# Reshaping a minibinder for a Halomonas nucleotidyltransferase

The target is a DUF6036 family nucleotidyltransferase from Halomonas, possibly just one domain of it.

Target sequence: MVTQSNVPNVEVYVASALDVAISKLGRFGDRDQHDIQALLQLPYVDIGEFERLAREAISYYVGDETRILGNLKVVLDNYHA

Starting binder: SKILGMVNALFRLHTSKGTRDIDMDIWLLEGERLHIEFEFDGTEHEAEGSIEDVQARLREILPAESARLLSAALAELHREMVREAQ

Predicted complex (target, then binder):
């Protein structure tokens, strides 16, 4: 997250579509799943890059990696259906 | 409308009355239009339209100083999003 504003008295921290989609794999509620699918349909989002970055992020998790990998599988399966 | 881009942005506004954070989901649509979603004082808000339409909605929702700061920063971010979508 990086400040990108030239407006005085405002700091802006931006998260990309890929970052947002990856972050939602953790909780993975119904809304999160819908949001992920919408984000992955954006024309500049590459599904291969999403998978690669998601697997990297999951490798750093402290906890049940298997559950989050399962969430990733659900997303990828739905994308390719 | 076709979606051309999306970001989440946290705007930290340093007003005369203190610091306020606005966490906003911002969708870029065809025709340089925006759809925004955010929460303020426990109420979820959304607006859609031109940058001017969205800025008018911010003035209706937020205190004047906050609306002015957020409107300027959102316009800057909007221009960047449009540039990146080309």
């Amino acid at each position: 997250m990086v400040t990108q504003s030239n407006v005085p008295n405002v700091e802006v921290y931006v998260a990309s579509a890929l970052d947002v989609a990856i972050s939602k794999l953790g909780r993975f509620g119904d809304r999160d799943q819908h949001d992920i699918q919408a984000l992955l349909q954006l024309p500049y989002v590459d599904i291969g890059e999403f998978e690669r970055l998601a697997r990297e992020a999951i490798s750093y998790y402290v906890g049940d990696e298997t559950r989050i990998l399962g969430n990733l599988k659900v997303v990828l399966d739905n994308y390719h259906a | 409308s076709k979606i051309l881009g999306m970001v989440n942005a946290l705007f930290r506004l340093h007003t005369s009355k203190g610091t306020r954070d606005i966490d906003m989901d911002i969708w870029l649509l065809e025709g340089e239009r925006l759809h925004i979603e955010f929460e303020f004082d426990g109420t979820e808000h959304e607006a859609e339209g031109s940058i001017e339409d969205v800025q008018a909605r911010l003035r209706e929702i937020l205190p004047a100083e906050s609306a002015r700061l957020l409107s300027a920063a959102l316009a800057e971010l909007h221009r960047e999003m449009v540039r990146e979508a080309q």

Every structure and binding outcome here is a computed prediction, with no experiment behind it.

## The second helix and the start of the first strand

Q: In round 1, does glutamine in place of the binder's Glu76 enhance predicted binding?

A: No, it is essentially unaltered. Glu76, on the binder's second helix, hydrogen-bonds to Ser5 and Asn6 in a target loop. Glutamine instead bonds to the backbone of target Gln4 and Asn6, suggesting that the negative charge is dispensable. The starting design remains the running best.

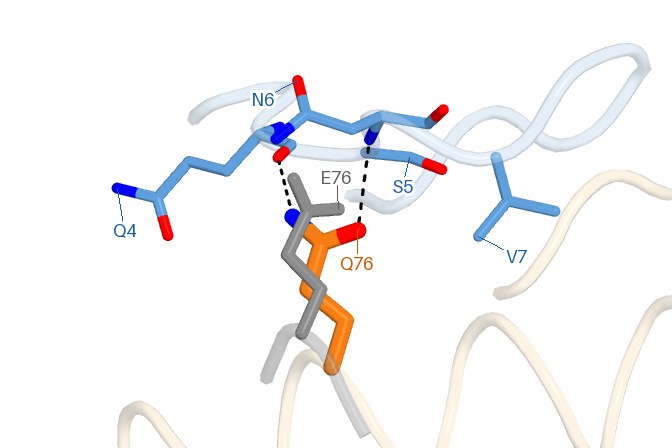
Glutamine in place of Glu76 beside target Gln4, Ser5, Asn6 and Val7, with the old side chain gray, the new one orange and the target blue. In every panel, a dashed line is a polar contact in that particular model; the text counts only contacts that most of the models share.

Q: In round 2, does arginine in place of Gly5 leave predicted binding intact?

A: Yes, and it improves it. Glycine, on the binder's first strand, only grazes target Leu42 and Tyr44. Arginine rests against Tyr44, and its long side chain probably helps by covering aromatic surface that glycine cannot reach. Arg5 joins the running best.

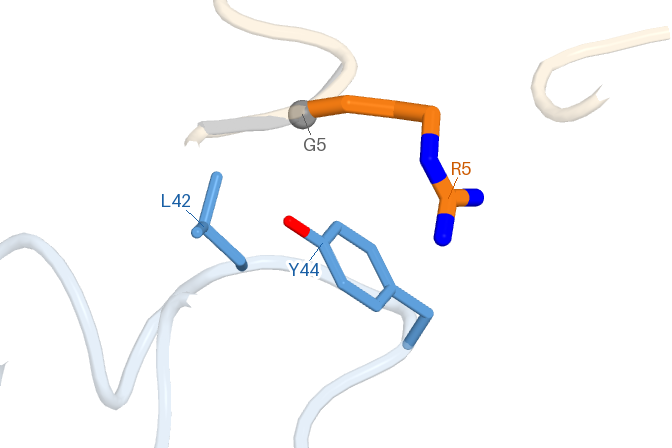
Arginine in place of Gly5, with target Leu42 and Tyr44.

Q: Up, down or flat: how does round 3, with threonine in place of Leu69 and phenylalanine in place of Glu76, affect predicted binding?

A: Flat. On the second helix, threonine keeps leucine's contact with target Val10 but loses Asn9. Phenylalanine leans on target Ser5 without glutamate's hydrogen bonds. Binder Phe11 gains target Val10, while binder Arg12 and His14 lose side-chain contacts with target Glu11. The helix appears tolerant, and neither swap is kept.

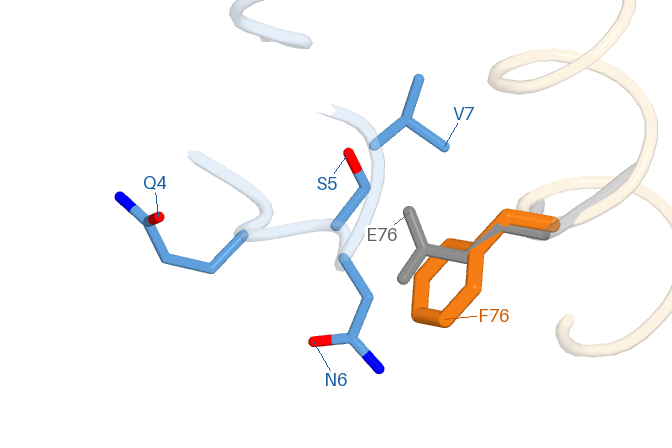
Phenylalanine in place of Glu76, with target Gln4, Ser5, Asn6 and Val7.

## The paired strands and their surroundings

Q: In round 4, is predicted binding enhanced by glutamine in place of Leu10 and isoleucine in place of Leu69?

A: Yes, enhanced. The binder's first strand pairs with a target strand, and glutamine preserves the backbone hydrogen bond to target Tyr13 while giving up leucine's packing there. Isoleucine touches target Asn9 and Val10, as leucine does. Binder Phe11 picks up target Val10, and Glu76 picks up target Val7. A better overall fit is plausible, but neither swap can be credited alone. Both carry forward.

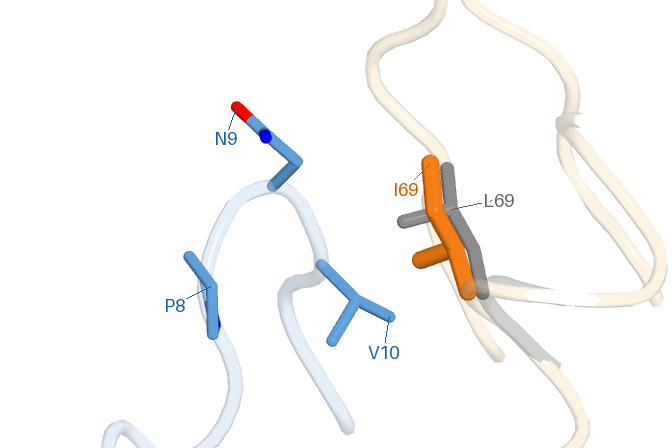
Isoleucine in place of Leu69, with target Pro8, Asn9 and Val10.

Q: Does round 5, with lysine in place of Ile3, valine in place of Gln10 and valine in place of Leu13, leave predicted binding intact?

A: Yes, and it improves it greatly. Direct contacts hardly explain why. Lys3, in a loop, loosens isoleucine's hold on target Leu42, and Val13 only brushes the target Val10 that leucine packs against. Binder Val10 keeps the backbone bond to target Tyr13.

Elsewhere, binder Trp27 gains target Leu42 and His14 settles against target Glu11. Valine favors strand geometry, so a better-shaped pairing edge is one possible reason. All three swaps enter the running best.

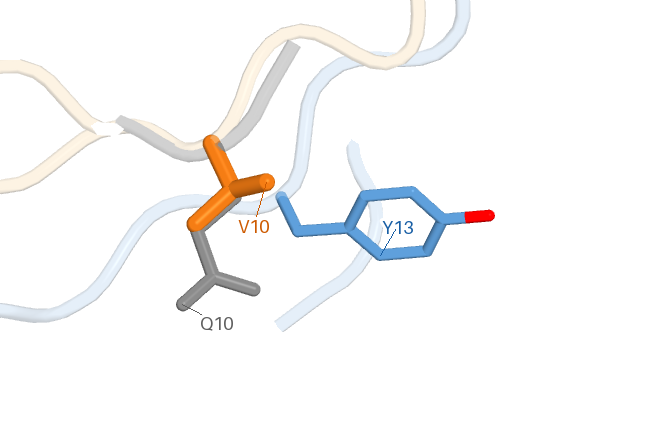
Valine in place of Gln10, with target Tyr13.

## The hydrophobic surfaces around target Leu39 and Val12

Q: Up, down or flat: what do glutamate in place of Trp27 and valine in place of Glu76 do to predicted binding in round 6?

A: Down, sharply. Trp27 reaches from the binder's second strand to cover target Ala38, Leu39 and Leu42, whereas glutamate finds no lasting contact. Val76 gives up the loop hydrogen bonds, and binder Met6 loses target Val20. Since position 76 has already tolerated other residues, replacing a large ring with a charge on a greasy patch is the likelier cause. Both swaps are dropped.

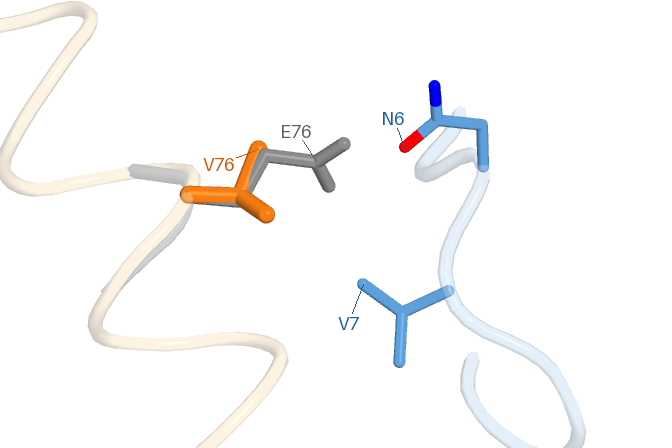
Valine in place of Glu76 near target Asn6 and Val7, with the old binder laid onto the new pose.

Q: In round 7, does leucine in place of Phe11 enhance predicted binding?

A: No, it is essentially unaltered. Phe11, on the first strand, lies against target Val10 and Val12. Leucine holds only Val10, but binder Leu77 now reaches Val12, which may compensate. The running best keeps Phe11.

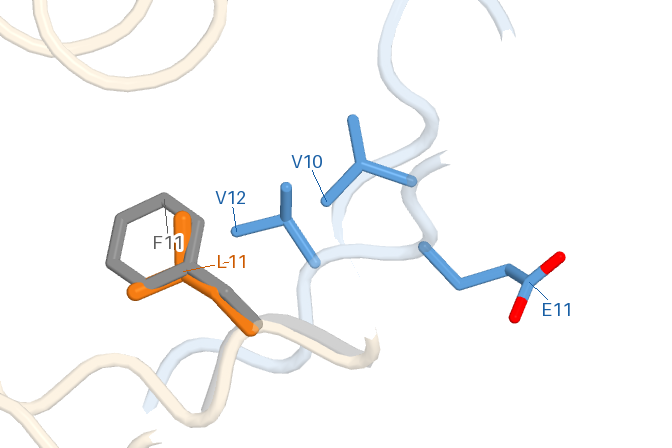
Leucine in place of Phe11, with target Val10, Glu11 and Val12.

Q: In round 8, does glutamate in place of Met6 leave predicted binding intact?

A: No, it impairs it severely. Met6, also on the first strand, nestles among target Ala17, Val20 and Leu39, with a backbone hydrogen bond to target Tyr44. Glutamate loses that bond and scarcely touches the pocket, and binder Trp27 loses target Leu39 and Leu42 as well. A carboxylate is costly to bury, so it probably unsettles the whole hydrophobic cluster. Met6 stays.

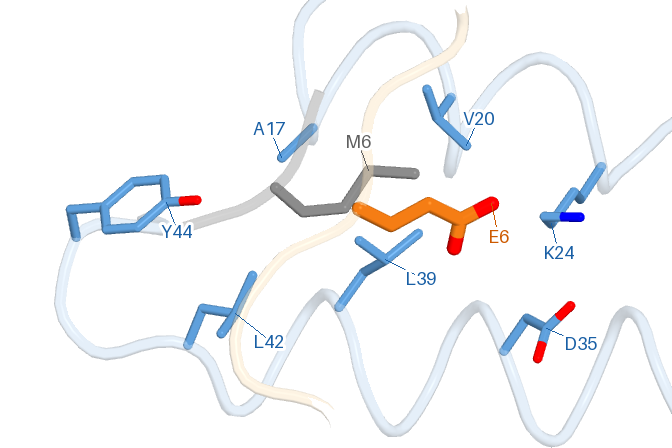
Glutamate in place of Met6, with target residues including Ala17, Val20, Leu39 and Tyr44.

## The first strand and the helix beside it

Q: Up, down or flat: how does predicted binding respond in round 9 to arginine in place of Ala9, threonine in place of Val10 and valine in place of Ile69?

A: Down, by a wide margin. Arginine presses on target Val12 and Val14, which alanine only skims, while Thr10 and Val69 keep their predecessors' contacts. Despite some gains elsewhere, binder Val7 loses target Val14 and His14 loses target Glu11. A bulky, charged residue may be crowding the strand pairing, though it is not tested alone. None of the swaps is kept.

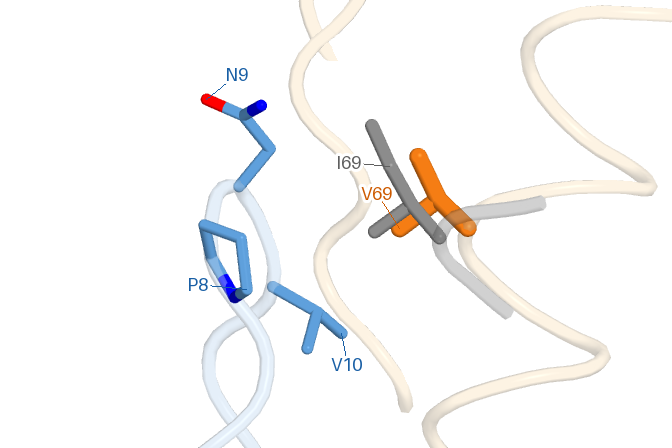
Valine in place of Ile69, one of this round's swaps, with target Pro8, Asn9 and Val10.

Q: In round 10, is predicted binding enhanced by valine in place of Ile69 on its own?

A: No, it is essentially unaltered. The smaller side chain still meets target Asn9 and Val10. This points to Arg9, Thr10 or the combination as the source of the previous round's loss. Ile69 stays.

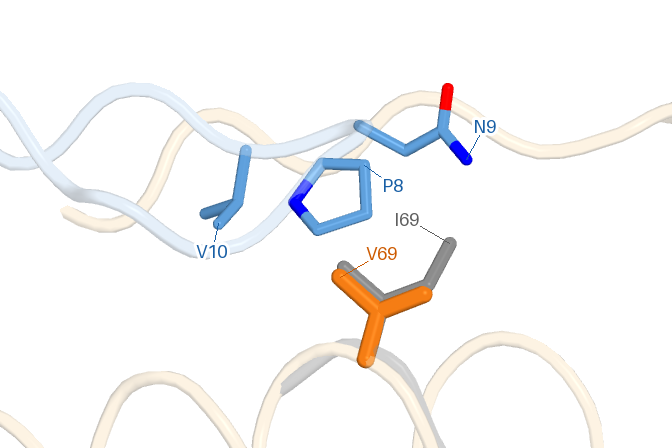
Valine in place of Ile69 alone, with target Pro8, Asn9 and Val10.

Q: Does round 11, with tryptophan in place of Met6, serine in place of Val13 and asparagine in place of Glu76, leave predicted binding intact?

A: No, it impairs it heavily. Tryptophan retains methionine's contacts and adds target Ser16, but binder Trp27 loses target Leu39. Ser13 makes as little contact as valine, Asn76 lacks the loop hydrogen bonds, and binder His14 lets go of target Glu11. The big ring may crowd Trp27, or serine may support the strand less well. The running best is unchanged.

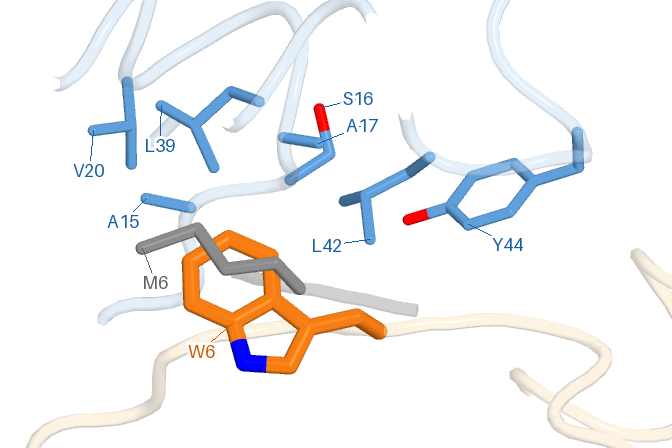
Tryptophan in place of Met6, with target residues including Ser16, Ala17, Val20 and Leu39.

Q: Up, down or flat: where does glutamate in place of Ile69 take predicted binding in round 12?

A: Flat. Glutamate trades packing on target Val10 for a hydrogen bond to target Asn9, while binder Val13 moves against that valine. Unlike position 6, this site accepts a charge, perhaps because a polar partner is at hand. The swap is not kept.

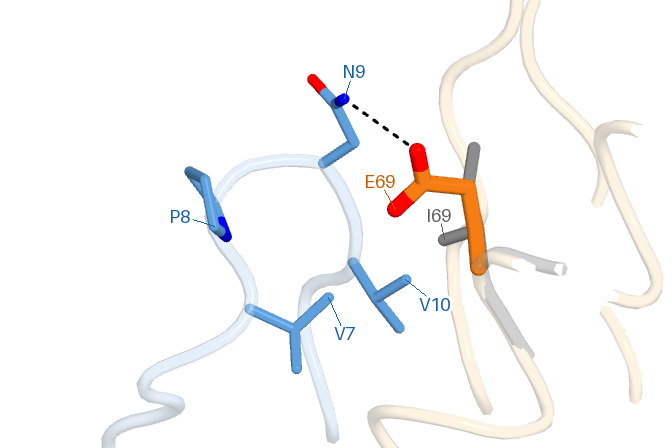
Glutamate in place of Ile69, with target Val7, Pro8, Asn9 and Val10.

## The side facing target Tyr44

Q: In round 13, is predicted binding enhanced by phenylalanine in place of Arg5, methionine in place of Val7 and tyrosine in place of Trp27?

A: No, it is greatly diminished. Phe5 still lies against target Tyr44, and Met7 against target Val14. The visible loss is at position 27, where tyrosine holds target Leu42 but misses Ala38 and Leu39. Its smaller ring may leave the patch underfilled, although the other swaps could contribute. All are discarded.

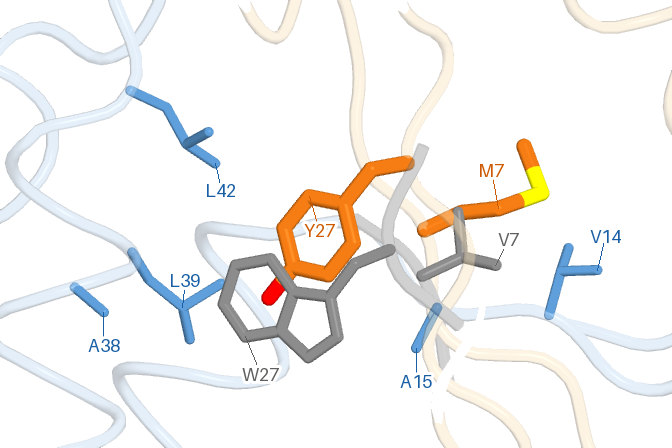
Tyrosine in place of Trp27 and methionine in place of Val7, with target Val14, Ala15, Ala38, Leu39 and Leu42.

Q: Does round 14, with lysine in place of Arg5, leucine in place of Met6 and asparagine in place of Phe11, leave predicted binding intact?

A: No, it impairs it badly. Lysine only grazes target Tyr44. Leucine keeps target Val20 and Leu39 but loses Ala17 and the backbone bond to Tyr44, and asparagine gives up the packing on target Val10 and Val12. Binder Asp25 gains a salt bridge to target Lys24 but also nears the like-charged target Asp35. Thinner packing at several sites probably adds up, and nothing carries forward.

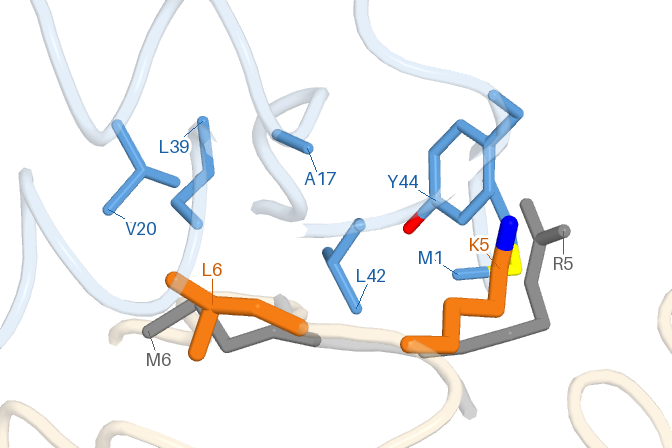
Leucine in place of Met6 and lysine in place of Arg5, with target residues including Ala17, Val20, Leu39 and Tyr44.

Q: Up, down or flat: how does round 15, with asparagine in place of Arg5, leucine in place of Val10 and leucine in place of Val13, affect predicted binding?

A: Down. Asparagine still touches target Tyr44, and the restored leucines regain their packing on target Tyr13 and Val10. However, binder His14 loses target Glu11, and Met6 exchanges its backbone bond to target Tyr44 for one to Ala17. The result fits the idea that strand shape matters more here than extra packing, but Asn5 may share the blame. The running best stands.

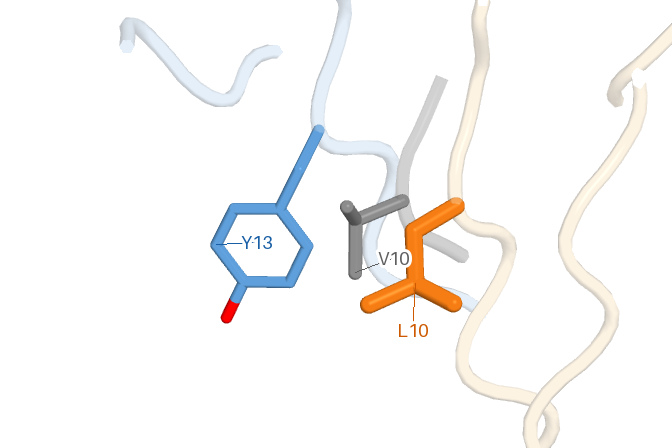
Leucine in place of Val10, with target Tyr13.

## Near the target's N-terminal end

Q: In round 16, does histidine in place of Phe11 enhance predicted binding?

A: No, it is essentially unaltered. Histidine's ring covers target Val10 and Val12 as phenylalanine's does, suggesting that a more polar side chain can serve if it still packs. Phe11 stays.

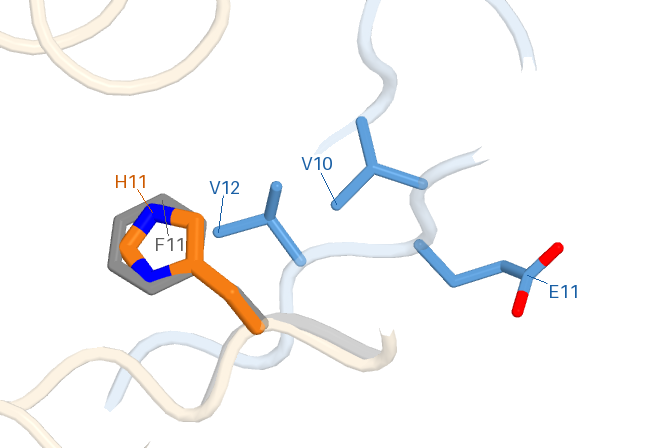
Histidine in place of Phe11, with target Val10, Glu11 and Val12.

Q: In round 17, does aspartate in place of Glu76 leave predicted binding intact?

A: Yes, essentially untouched. The shorter acid loses the hydrogen bonds to target Ser5 and Asn6 and only brushes the loop, so those bonds appear to contribute little. Glu76 is retained.

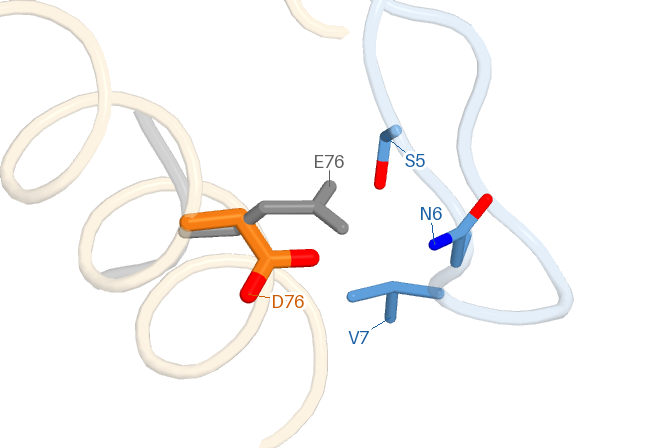
Aspartate in place of Glu76, with target Ser5, Asn6 and Val7.

## What the target wants

The best design overall comes from round 5, carrying Lys3, Arg5, Val10, Val13 and Ile69. Its modelled interface is confident, and it is predicted to bind far better than the start.

Final binder: SKKLRMVNAVFRVHTSKGTRDIDMDIWLLEGERLHIEFEFDGTEHEAEGSIEDVQARLREILPAESARILSAALAELHREMVREAQ

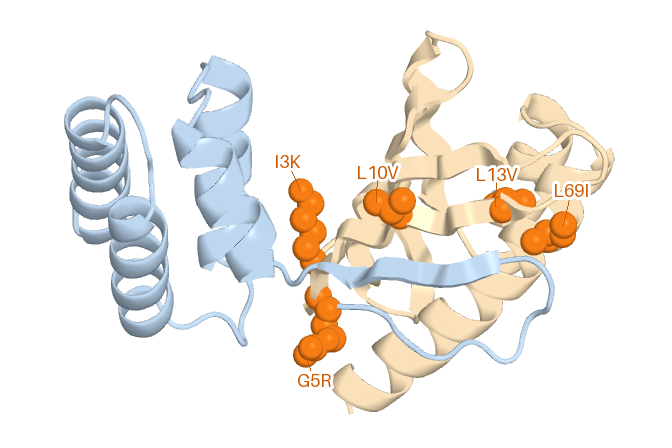
The whole final complex, with the target pale blue, the binder pale orange and side chains that differ from the start as orange spheres.

The predictions favor a binder strand whose positions 8, 10, 12 and 14 pair through the backbone with target Ala15, Tyr13, Glu11 and Asn9. They lean toward valines at binder positions 10 and 13 and a small residue at 9, though these are only tested alongside other swaps. His14's hydrogen bond to target Glu11 disappears in several designs predicted to be weaker, but also in a neutral one.

They also favor a hydrophobic cluster, with binder Met6 among target Ala17, Val20 and Leu39, and Trp27 across target Ala38, Leu39 and Leu42. Every design replacing either residue is predicted to be much weaker, with glutamate at position 6 the only such swap tested alone. Nearby, arginine is favored over glycine at binder position 5, against target Tyr44.

There is more freedom at binder position 11, where phenylalanine, leucine and histidine all serve, and at 69 and 76, where single swaps make little predicted difference. The main things to avoid are charge in the hydrophobic cluster and, more tentatively, resizing its side chains or crowding the paired strands.